A nanobody against a Staphylococcus aureus pathogenicity island protein

A tyrosine stands on a helix of the target, a pathogenicity island protein from Staphylococcus aureus, offering both a ring to pack against and a hydroxyl for hydrogen bonding. The site around it includes lysines, a nonpolar patch spread over strands and loops, and a loop aspartate. The binder is a nanobody, whose three variable loops, CDR1 to CDR3, are carried on a framework. All structures and binding effects described here are inferred by computation, not observed in experiments.

Target sequence: MQNLLRTSVQENKIFQSLSSQTKSILLKKIMRYKKNDYLQFSTFEDTHISKQEFYILMSDLEDKKLVSKVLEVYSPYTKNSTGLILDEIIHFNDTLICDETDEDFEITPDNVKVKYKVII

Starting binder sequence: QVQLQESGGGLVQPGGSLRLSCAASGSISDLNYIGWYRQPPGKQREWVATILEGGSIYYADSVKGRFAISRDNAKNTVYLQMNDLKPEDTAVYYCNAREDDVRSWGQGTQVTVSS

The predicted pose of the binder on its target:
């Protein structure tokens, strides 16, 4: 069964403007995503989609409620994910403790990564 | 590495307004983020406002509703419109950005809110 994610991507005007090769690779990768998976630009770099094109596409999917923008918090000390996902309330300047080092750090734009959680 | 230059700081009375500009030497559309920090006298630098990649905008609670960040991609410039300024907004304001693993800071622009 084709998922709504694939269908919505195919209907998107930015997607339709991509090369045939980029379209094919992008759709193949999109079809592998399931509910609660996370889309991010770095995973799609090999498709040759630009960062701007990717975020326009994600905005369209978000408007259709197929994905939700989230921020994943990373430790500035280890560069590893903390496992904390910020989805509706973003509290930059809040303090967390890095579990691996027991050192405090502030949540800042520099230690989060933008991802899109698949809702459907 | 993108170069950042702030402008627009100055002396203003409480309740006044200022608009800060941050001119970038290259495209701002590919940055992971671009935004503003400030350092009040005798205090640590604190985050103010940011545009993240993907276009989402975030504000510190202390400035929400009073400050507005915006960008002009054609001019590679980010703005901070500061309204209803208070004495506690007195600080050096810094533009800050990251492109991949490369972080950039401007030199700062002084904002002084005083009677």
């Amino acid at each position: 069964m084709q998922n709504l994610l694939r269908t919505s991507v195919q209907e998107n005007k930015i997607f339709q403007s991509l090369s045939s090769q980029t379209k094919s690779i992008l759709l193949k990768k999109i079809m592998r995503y399931k509910k609660n998976d996370y889309l991010q630009f770095s995973t799609f770099e090999d498709t040759h989609i630009s960062k701007q094109e990717f975020y326009i596409l994600m905005s369209d999917l978000e408007d259709k409620k197929l994905v939700s923008k989230v921020l994943e918090v990373y430790s500035p000390y280890t560069k590893n994910s903390t496992g904390l996902i910020l989805d509706e309330i973003i509290h930059f300047n809040d303090t967390l403790i890095c579990d691996e080092t027991d050192e405090d750090f502030e949540i800042t734009p520099d230690n989060v990564k933008v991802k899109y959680k698949v809702i459907i | 590495q993108v170069q950042l230059q702030e402008s627009g700081g100055g002396l203003v009375q409480p309740g006044g307004s200022l608009r800060l500009s941050c001119a970038a030497s290259g495209s701002i559309s590919d940055l992971n983020y671009i935004g503003w920090y400030r350092q009040p006298p005798g205090k640590q630098r604190e985050w103010v406002a940011t545009i993240l990649e993907g276009g989402s905008i975030y504000y510190a609670d202390s400035v929400k509703g009073r400050f507005a960040i915006s960008r002009d991609n054609a001019k590679n410039t980010v703005y901070l419109q500061m309204n209803d300024l208070k004495p506690e907004d007195t600080a050096v304001y810094y533009c800050n950005a990251r492109e991949d693993d490369v972080r950039s800071w401007g030199q700062g622009t002084q904002v002084t809110v005083s009677s």

Residues are numbered sequentially along each chain, not by an antibody scheme. Each design makes replacements in the parent sequence, meaning the best binder so far, and is compared with it.

Design 1. Replacing tyrosine 33 with phenylalanine in CDR1 and glycine 54 with tyrosine in CDR2 is predicted to render the binder much less sticky toward the target. Phe33 lacks the hydroxyl that bonded to target Asp110, and it also leaves target Pro109. Tyr54 rests against target Tyr55, which glycine only grazed, but the neighboring binder Glu53 loses its salt bridge to target Lys51. Either replacement could be responsible, and neither is kept.

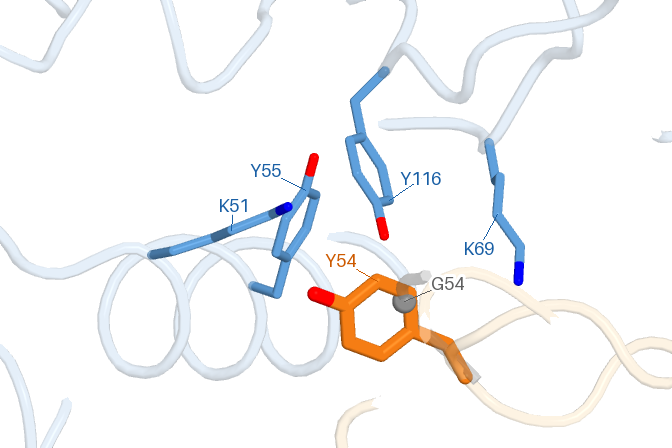
Glycine 54 to tyrosine near target Lys51, Tyr55, Lys69 and Tyr116, with the old side chain gray, the new one orange and target residues blue. In every panel, a dashed line is a polar contact in that particular model; the discussion ignores those that don't recur across predictions.

Design 2. After serine 56 to glutamate in CDR2 and arginine 103 to tyrosine in CDR3, the binder is expected to bind more loosely. Glu56 turns a hydrogen bond with target Lys69 into a salt bridge. Tyr103 bonds to the backbone of target Asp110 but cannot pair with its charge as arginine did. Binder Arg98 and Glu53 lose their salt bridges too, so the losses may outweigh the new pair. The parent sequence stands.

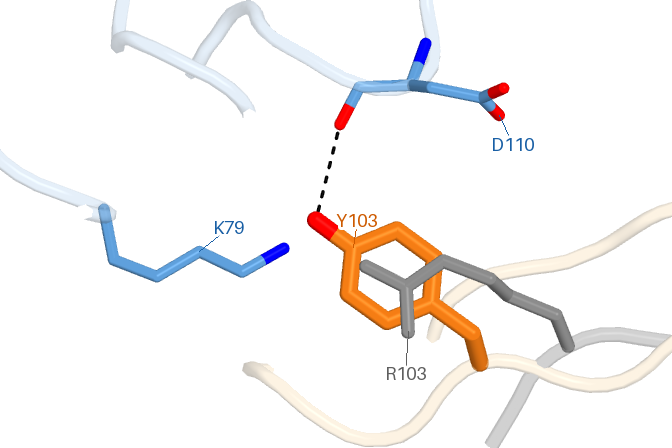
Arginine 103 to tyrosine, with target Lys79 and Asp110.

Design 3. Bearing glycine 54 to valine alone, the binder is modelled to bind less strongly. Valine packs against target Tyr55 and Val114, but binder Leu52 and Glu53 both lose contact with Val114, and Leu52 also leaves target Pro109. The nonpolar branch seems to gain its contacts at its neighbors' expense, and it is not retained.

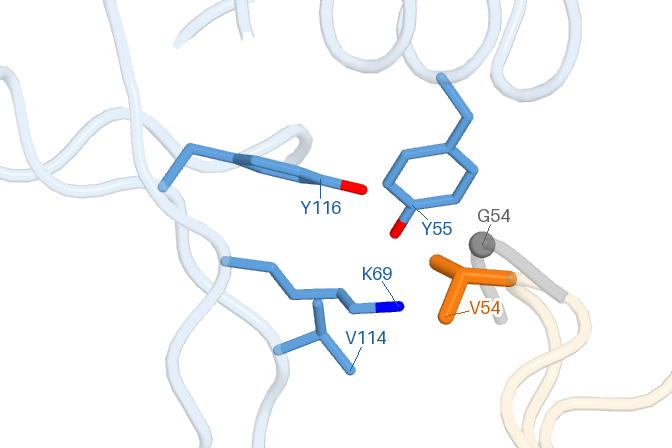
Glycine 54 to valine, with target Tyr55, Lys69, Val114 and Tyr116.

Design 4. Following tyrosine 33 to phenylalanine and, in CDR2, glutamate 53 to serine, the binder is predicted to hold the target far less tightly. No reliable bound arrangement emerges. In the parent sequence, Glu53 pairs with target Lys51 and hydrogen bonds to target Tyr55, while Tyr33 bonds to target Asp110. Short, neutral serine and a ring without its hydroxyl plausibly weaken both anchors at once. Both are discarded.

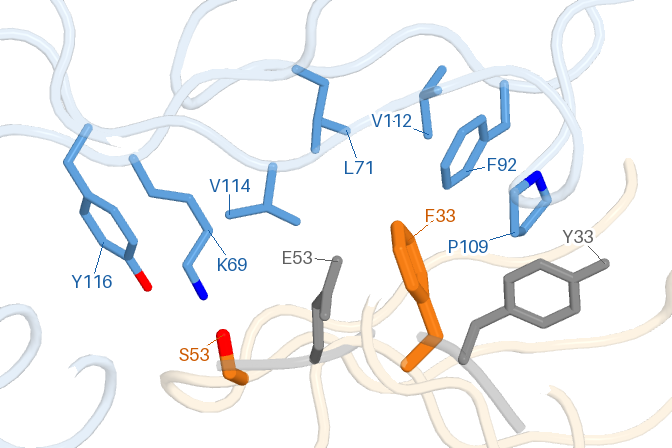
Tyrosine 33 to phenylalanine and glutamate 53 to serine, with target residues including Leu71, Phe92, Pro109 and Val114.

Design 5. Together, tyrosine 58 to histidine in CDR2 and arginine 98 to lysine in CDR3 make the binder less sticky in the prediction. Lys98 preserves both of arginine's links to target Asp110, a salt bridge and a backbone hydrogen bond. The smaller, more polar His58 keeps target Phe92 but loses Ile90, and binder Ser56 no longer bonds to target Lys69. The visible losses lie in CDR2, though neither replacement is isolated. The parent sequence is unchanged.

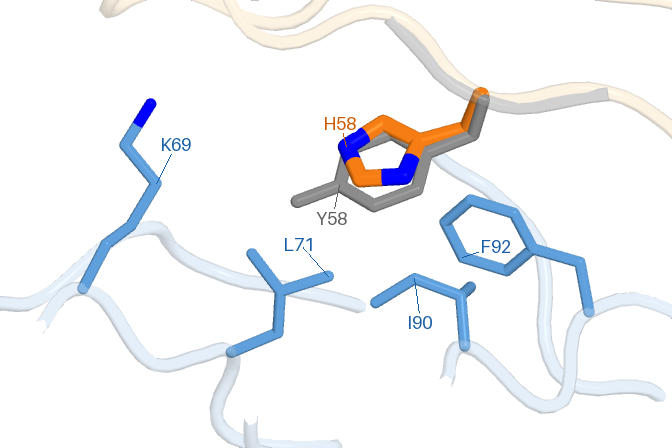
Tyrosine 58 to histidine, with target Lys69, Leu71, Ile90 and Phe92.

Design 6. After serine 56 to tryptophan, the binder is expected to bind about as before. The indole gives up serine's hydrogen bond to target Lys69, lies against Lys69 and Glu62, and bonds to target Tyr116. Binder Tyr58 takes over the bond to Lys69. The position evidently has room for a large ring, but the exchange brings no clear benefit, so serine stays.

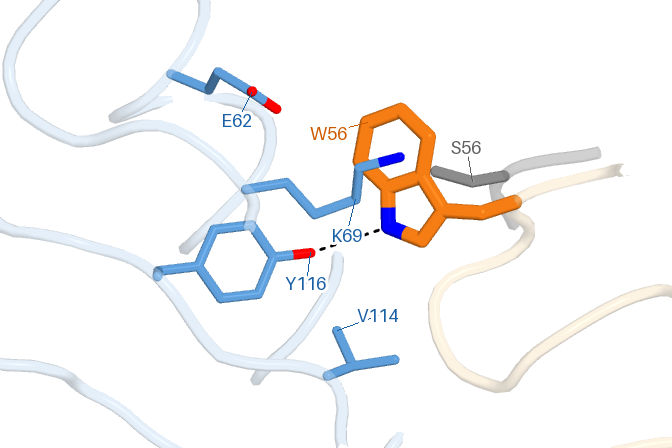
Serine 56 to tryptophan, with target Glu62, Lys69, Val114 and Tyr116.

Design 7. With glutamate 53 changed to methionine, the binder is computed to bind much less strongly. The model cannot place it on the target with confidence. Methionine has comparable reach but no carboxylate to pair with target Lys51 or accept a strong hydrogen bond from target Tyr55. This single replacement suggests that nonpolar packing cannot stand in for those interactions, and glutamate remains.

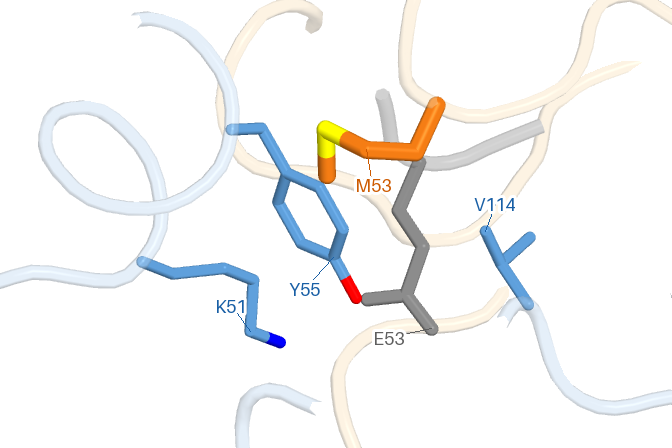
Glutamate 53 to methionine, with target Lys51, Tyr55 and Val114.

Design 8. Following glycine 54 to leucine and, in CDR3, aspartate 100 to tryptophan, the binder is predicted to bind far less tightly. Its position on the target becomes uncertain. Both original residues made only glancing contact, Gly54 around target Tyr55 and Asp100 with target Lys51. Two bulky nonpolar groups may crowd the site, but their effects cannot be separated. Neither is carried forward.

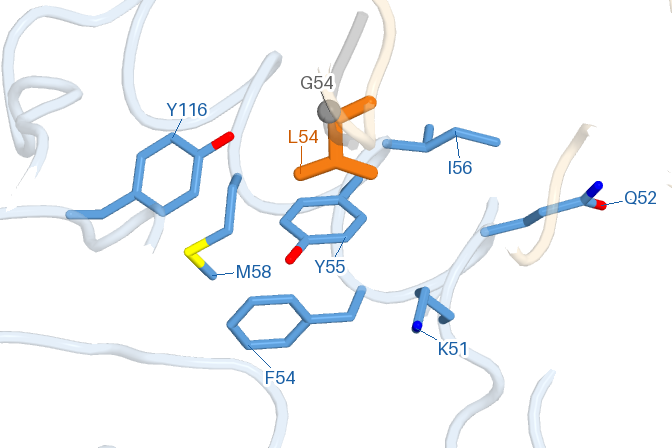
Glycine 54 to leucine, laid onto the parent pose, with target residues including Lys51, Tyr55, Met58 and Tyr116.

Design 9. Here arginine 103 to glutamine is predicted to render the binder stickier toward the target. Arginine formed a salt bridge with target Asp110 but also sat near the like charge of target Lys79. Neutral glutamine only brushes Asp110, and binder Tyr58 shifts from target Ile90 to Leu71. Relief of repulsion may explain the gain, especially as binder Arg98 still pairs with Asp110. Tyr103 also removed the charge, but in design 2 that pair was lost and a second replacement was present. Gln103 enters the parent sequence.

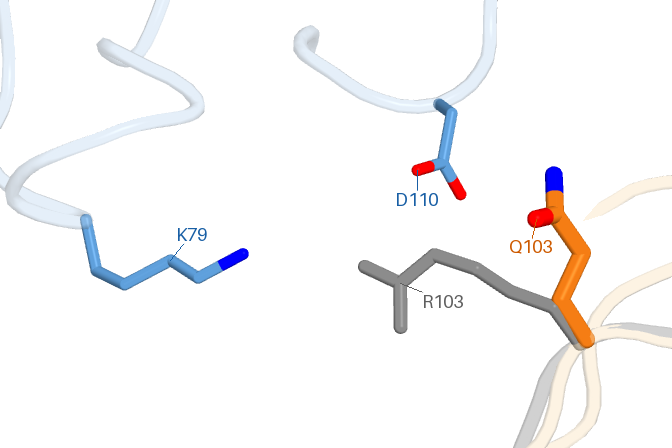
Arginine 103 to glutamine, with target Lys79 and Asp110.

Design 10. After leucine 52 to phenylalanine and tyrosine 58 to phenylalanine, both in CDR2, looser binding is expected. Phe52 adds target Phe92 and Val112 to leucine's partners, while Phe58 leaves Phe92 for residues including target Val70 and Ile90. Meanwhile, binder Trp47 and Thr50 lose target Pro109, and binder Asp30 loses a backbone hydrogen bond with target Lys51. The wider packing appears to unseat existing contacts, and the pair is dropped.

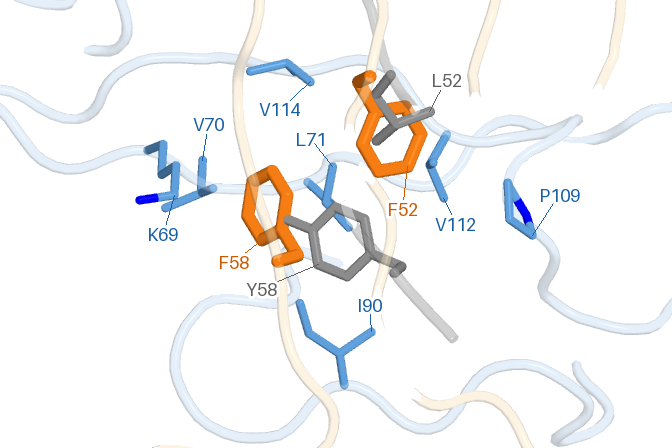
Leucine 52 and tyrosine 58 each to phenylalanine, with target residues including Val70, Leu71, Ile90, Pro109 and Val112.

Design 11. Carrying only tyrosine 58 to phenylalanine, the binder is modelled to bind less strongly. The ring still meets target Leu71 and Phe92 and now reaches Ile90 as well. These contacts do not explain the decline. The parent sequence keeps its tyrosine.

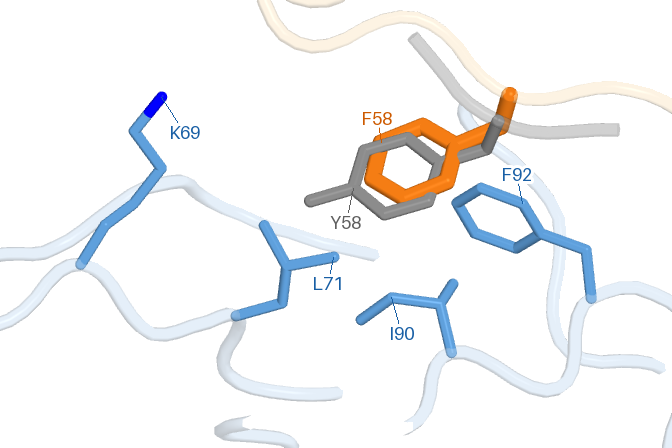
Tyrosine 58 to phenylalanine, with target Lys69, Leu71, Ile90 and Phe92.

Design 12. Following glycine 54 to aspartate together with tyrosine 58 to phenylalanine, the binder is predicted to bind more tightly. Asp54 packs against target Tyr55 and Val114, as valine did, but adds a salt bridge to target Lys69. Phe58 retains tyrosine's partners, and binder Leu52 loses target Pro109. Since Phe58 alone was unfavorable in the same parent sequence, the gain points to Asp54, probably through a charge pairing unavailable to valine, leucine or tyrosine. Both replacements are carried forward.

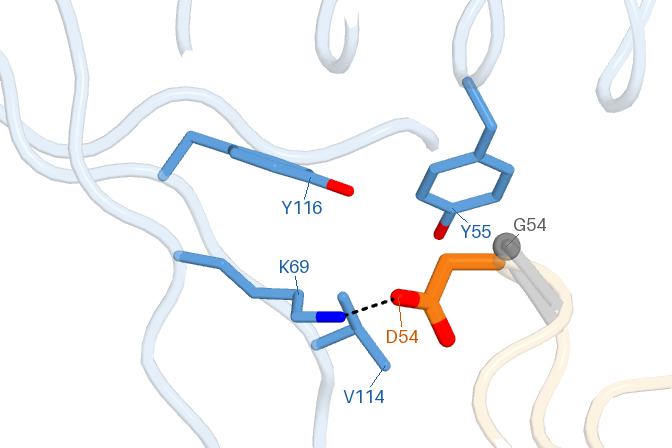
Glycine 54 to aspartate, with target Tyr55, Lys69, Val114 and Tyr116.

Design 13. In combination, glutamate 53 to aspartate and glycine 55 to phenylalanine, both in CDR2, leave the modelled binder much less sticky. The shorter Asp53 still bonds to target Tyr55 but loses the salt bridge to target Lys51. Binder Phe55, like the glycine before it, finds no lasting partner on the target, and it may restrict the loop's shape. Neither replacement is adopted.

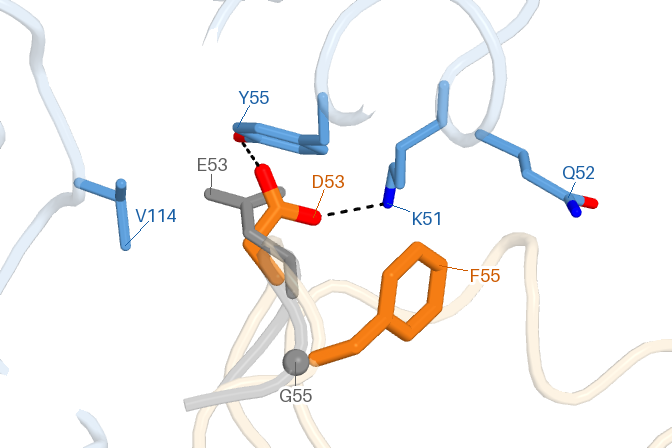
Glutamate 53 to aspartate and glycine 55 to phenylalanine, with target Lys51, Gln52, Tyr55 and Val114.

Design 14. After leucine 52 to arginine and phenylalanine 58 to valine, the binder is expected to bind far more loosely. No dependable complex is obtained. The original pair covered target Leu71, Phe92 and Val114. Arginine brings a charge to that nonpolar patch while valine offers less surface to cover it, and either could be costly. The parent sequence is retained.

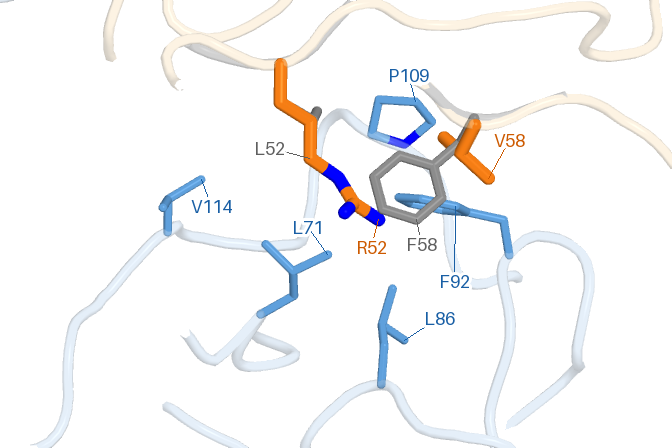
Leucine 52 to arginine and phenylalanine 58 to valine, laid onto the parent pose, with target Leu71, Leu86, Phe92, Pro109 and Val114.

Design 15. Bearing leucine 52 to phenylalanine and glutamate 53 to aspartate, the binder is computed to bind much less strongly. Phe52 leaves target Leu71 and gains Phe92, Pro109 and Val112. Asp53 keeps glutamate's contacts, and binder Asp54 and Ser56 gain hydrogen bonds to target Tyr116 and Lys69, respectively. Apart from the departure from Leu71, little here accounts for so large a loss. Both replacements are set aside.

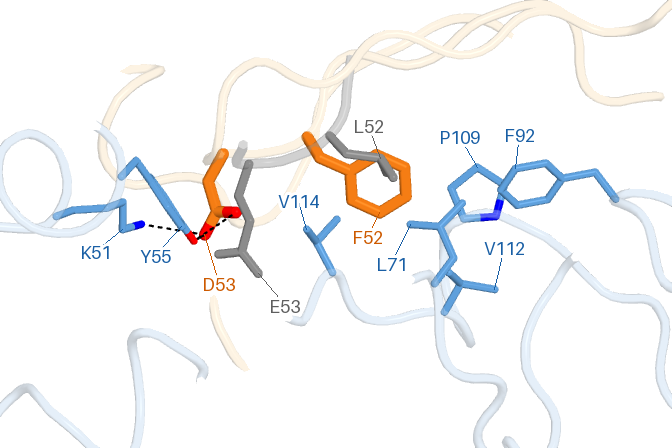
Leucine 52 to phenylalanine and glutamate 53 to aspartate, with target residues including Lys51, Tyr55, Leu71, Phe92 and Val112.

Design 16. Following glutamate 53 to aspartate and, in CDR3, glutamate 99 to arginine, the binder is predicted to bind far less tightly. Asp53 maintains the links to target Lys51 and Tyr55, and position 99 has no steady contact with the target before or after. The charge reversal might act indirectly, but the contacts leave the result unexplained. The parent sequence stands.

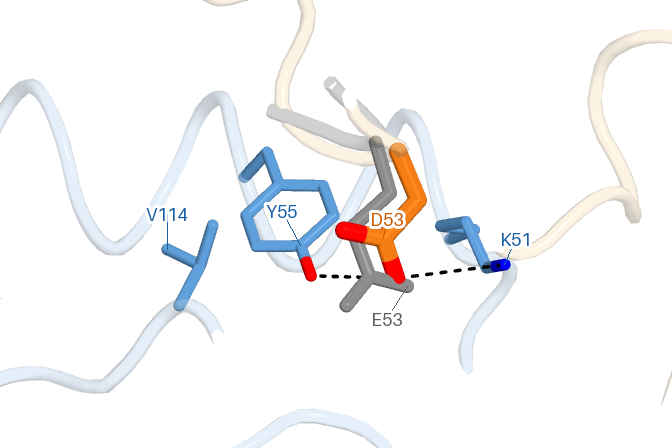
Glutamate 53 to aspartate, with target Lys51, Tyr55 and Val114.

Design 17. On its own, glutamate 53 to aspartate is predicted to render the binder less sticky. The salt bridge to target Lys51 and hydrogen bond to target Tyr55 survive, so the contacts show no obvious cause, though a shorter side chain may make them with poorer geometry. The loss is smaller than in designs 13, 15 and 16, suggesting that the accompanying replacements added costs of their own. Glutamate is kept.

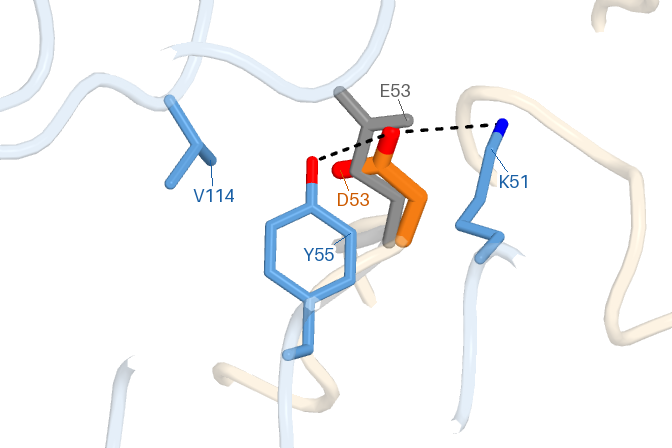
Glutamate 53 to aspartate as the sole replacement, with target Lys51, Tyr55 and Val114.

The best binder overall is design 12, which carries glycine 54 to aspartate, tyrosine 58 to phenylalanine and arginine 103 to glutamine. It is predicted to bind far better than the starting sequence, with a confidently modelled interface.

Final binder sequence: QVQLQESGGGLVQPGGSLRLSCAASGSISDLNYIGWYRQPPGKQREWVATILEDGSIFYADSVKGRFAISRDNAKNTVYLQMNDLKPEDTAVYYCNAREDDVQSWGQGTQVTVSS

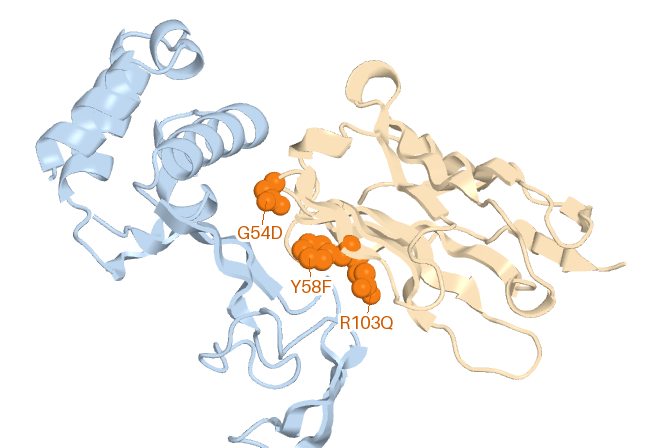
The whole final complex, with the target pale blue, the binder pale orange and the side chains that differ from the start as orange spheres.

Against this target, the predictions favor two acids in CDR2: Glu53, whose length and charge suit target Lys51 and Tyr55, and Asp54, which pairs with target Lys69. Beside them, binder Leu52 and an aromatic ring at 58 cover target Leu71, Phe92 and Val114, while framework Trp47 and CDR2 Thr50 meet target Pro109. Target Asp110 is held by the hydroxyl of binder Tyr33 and the charge of Arg98, with neutral Gln103 adding a hydrogen bond in the final model. Position 56 tolerates serine or tryptophan.

The predictions disfavor shortening or neutralizing Glu53, nonpolar bulk at 54, and arginine at 103 near target Lys79. Enlarging or charging Leu52, shrinking the ring at 58 and removing the Tyr33 hydroxyl also warrant caution, though these appear only alongside other replacements. Well-placed charges count for more in these models than additional nonpolar contact.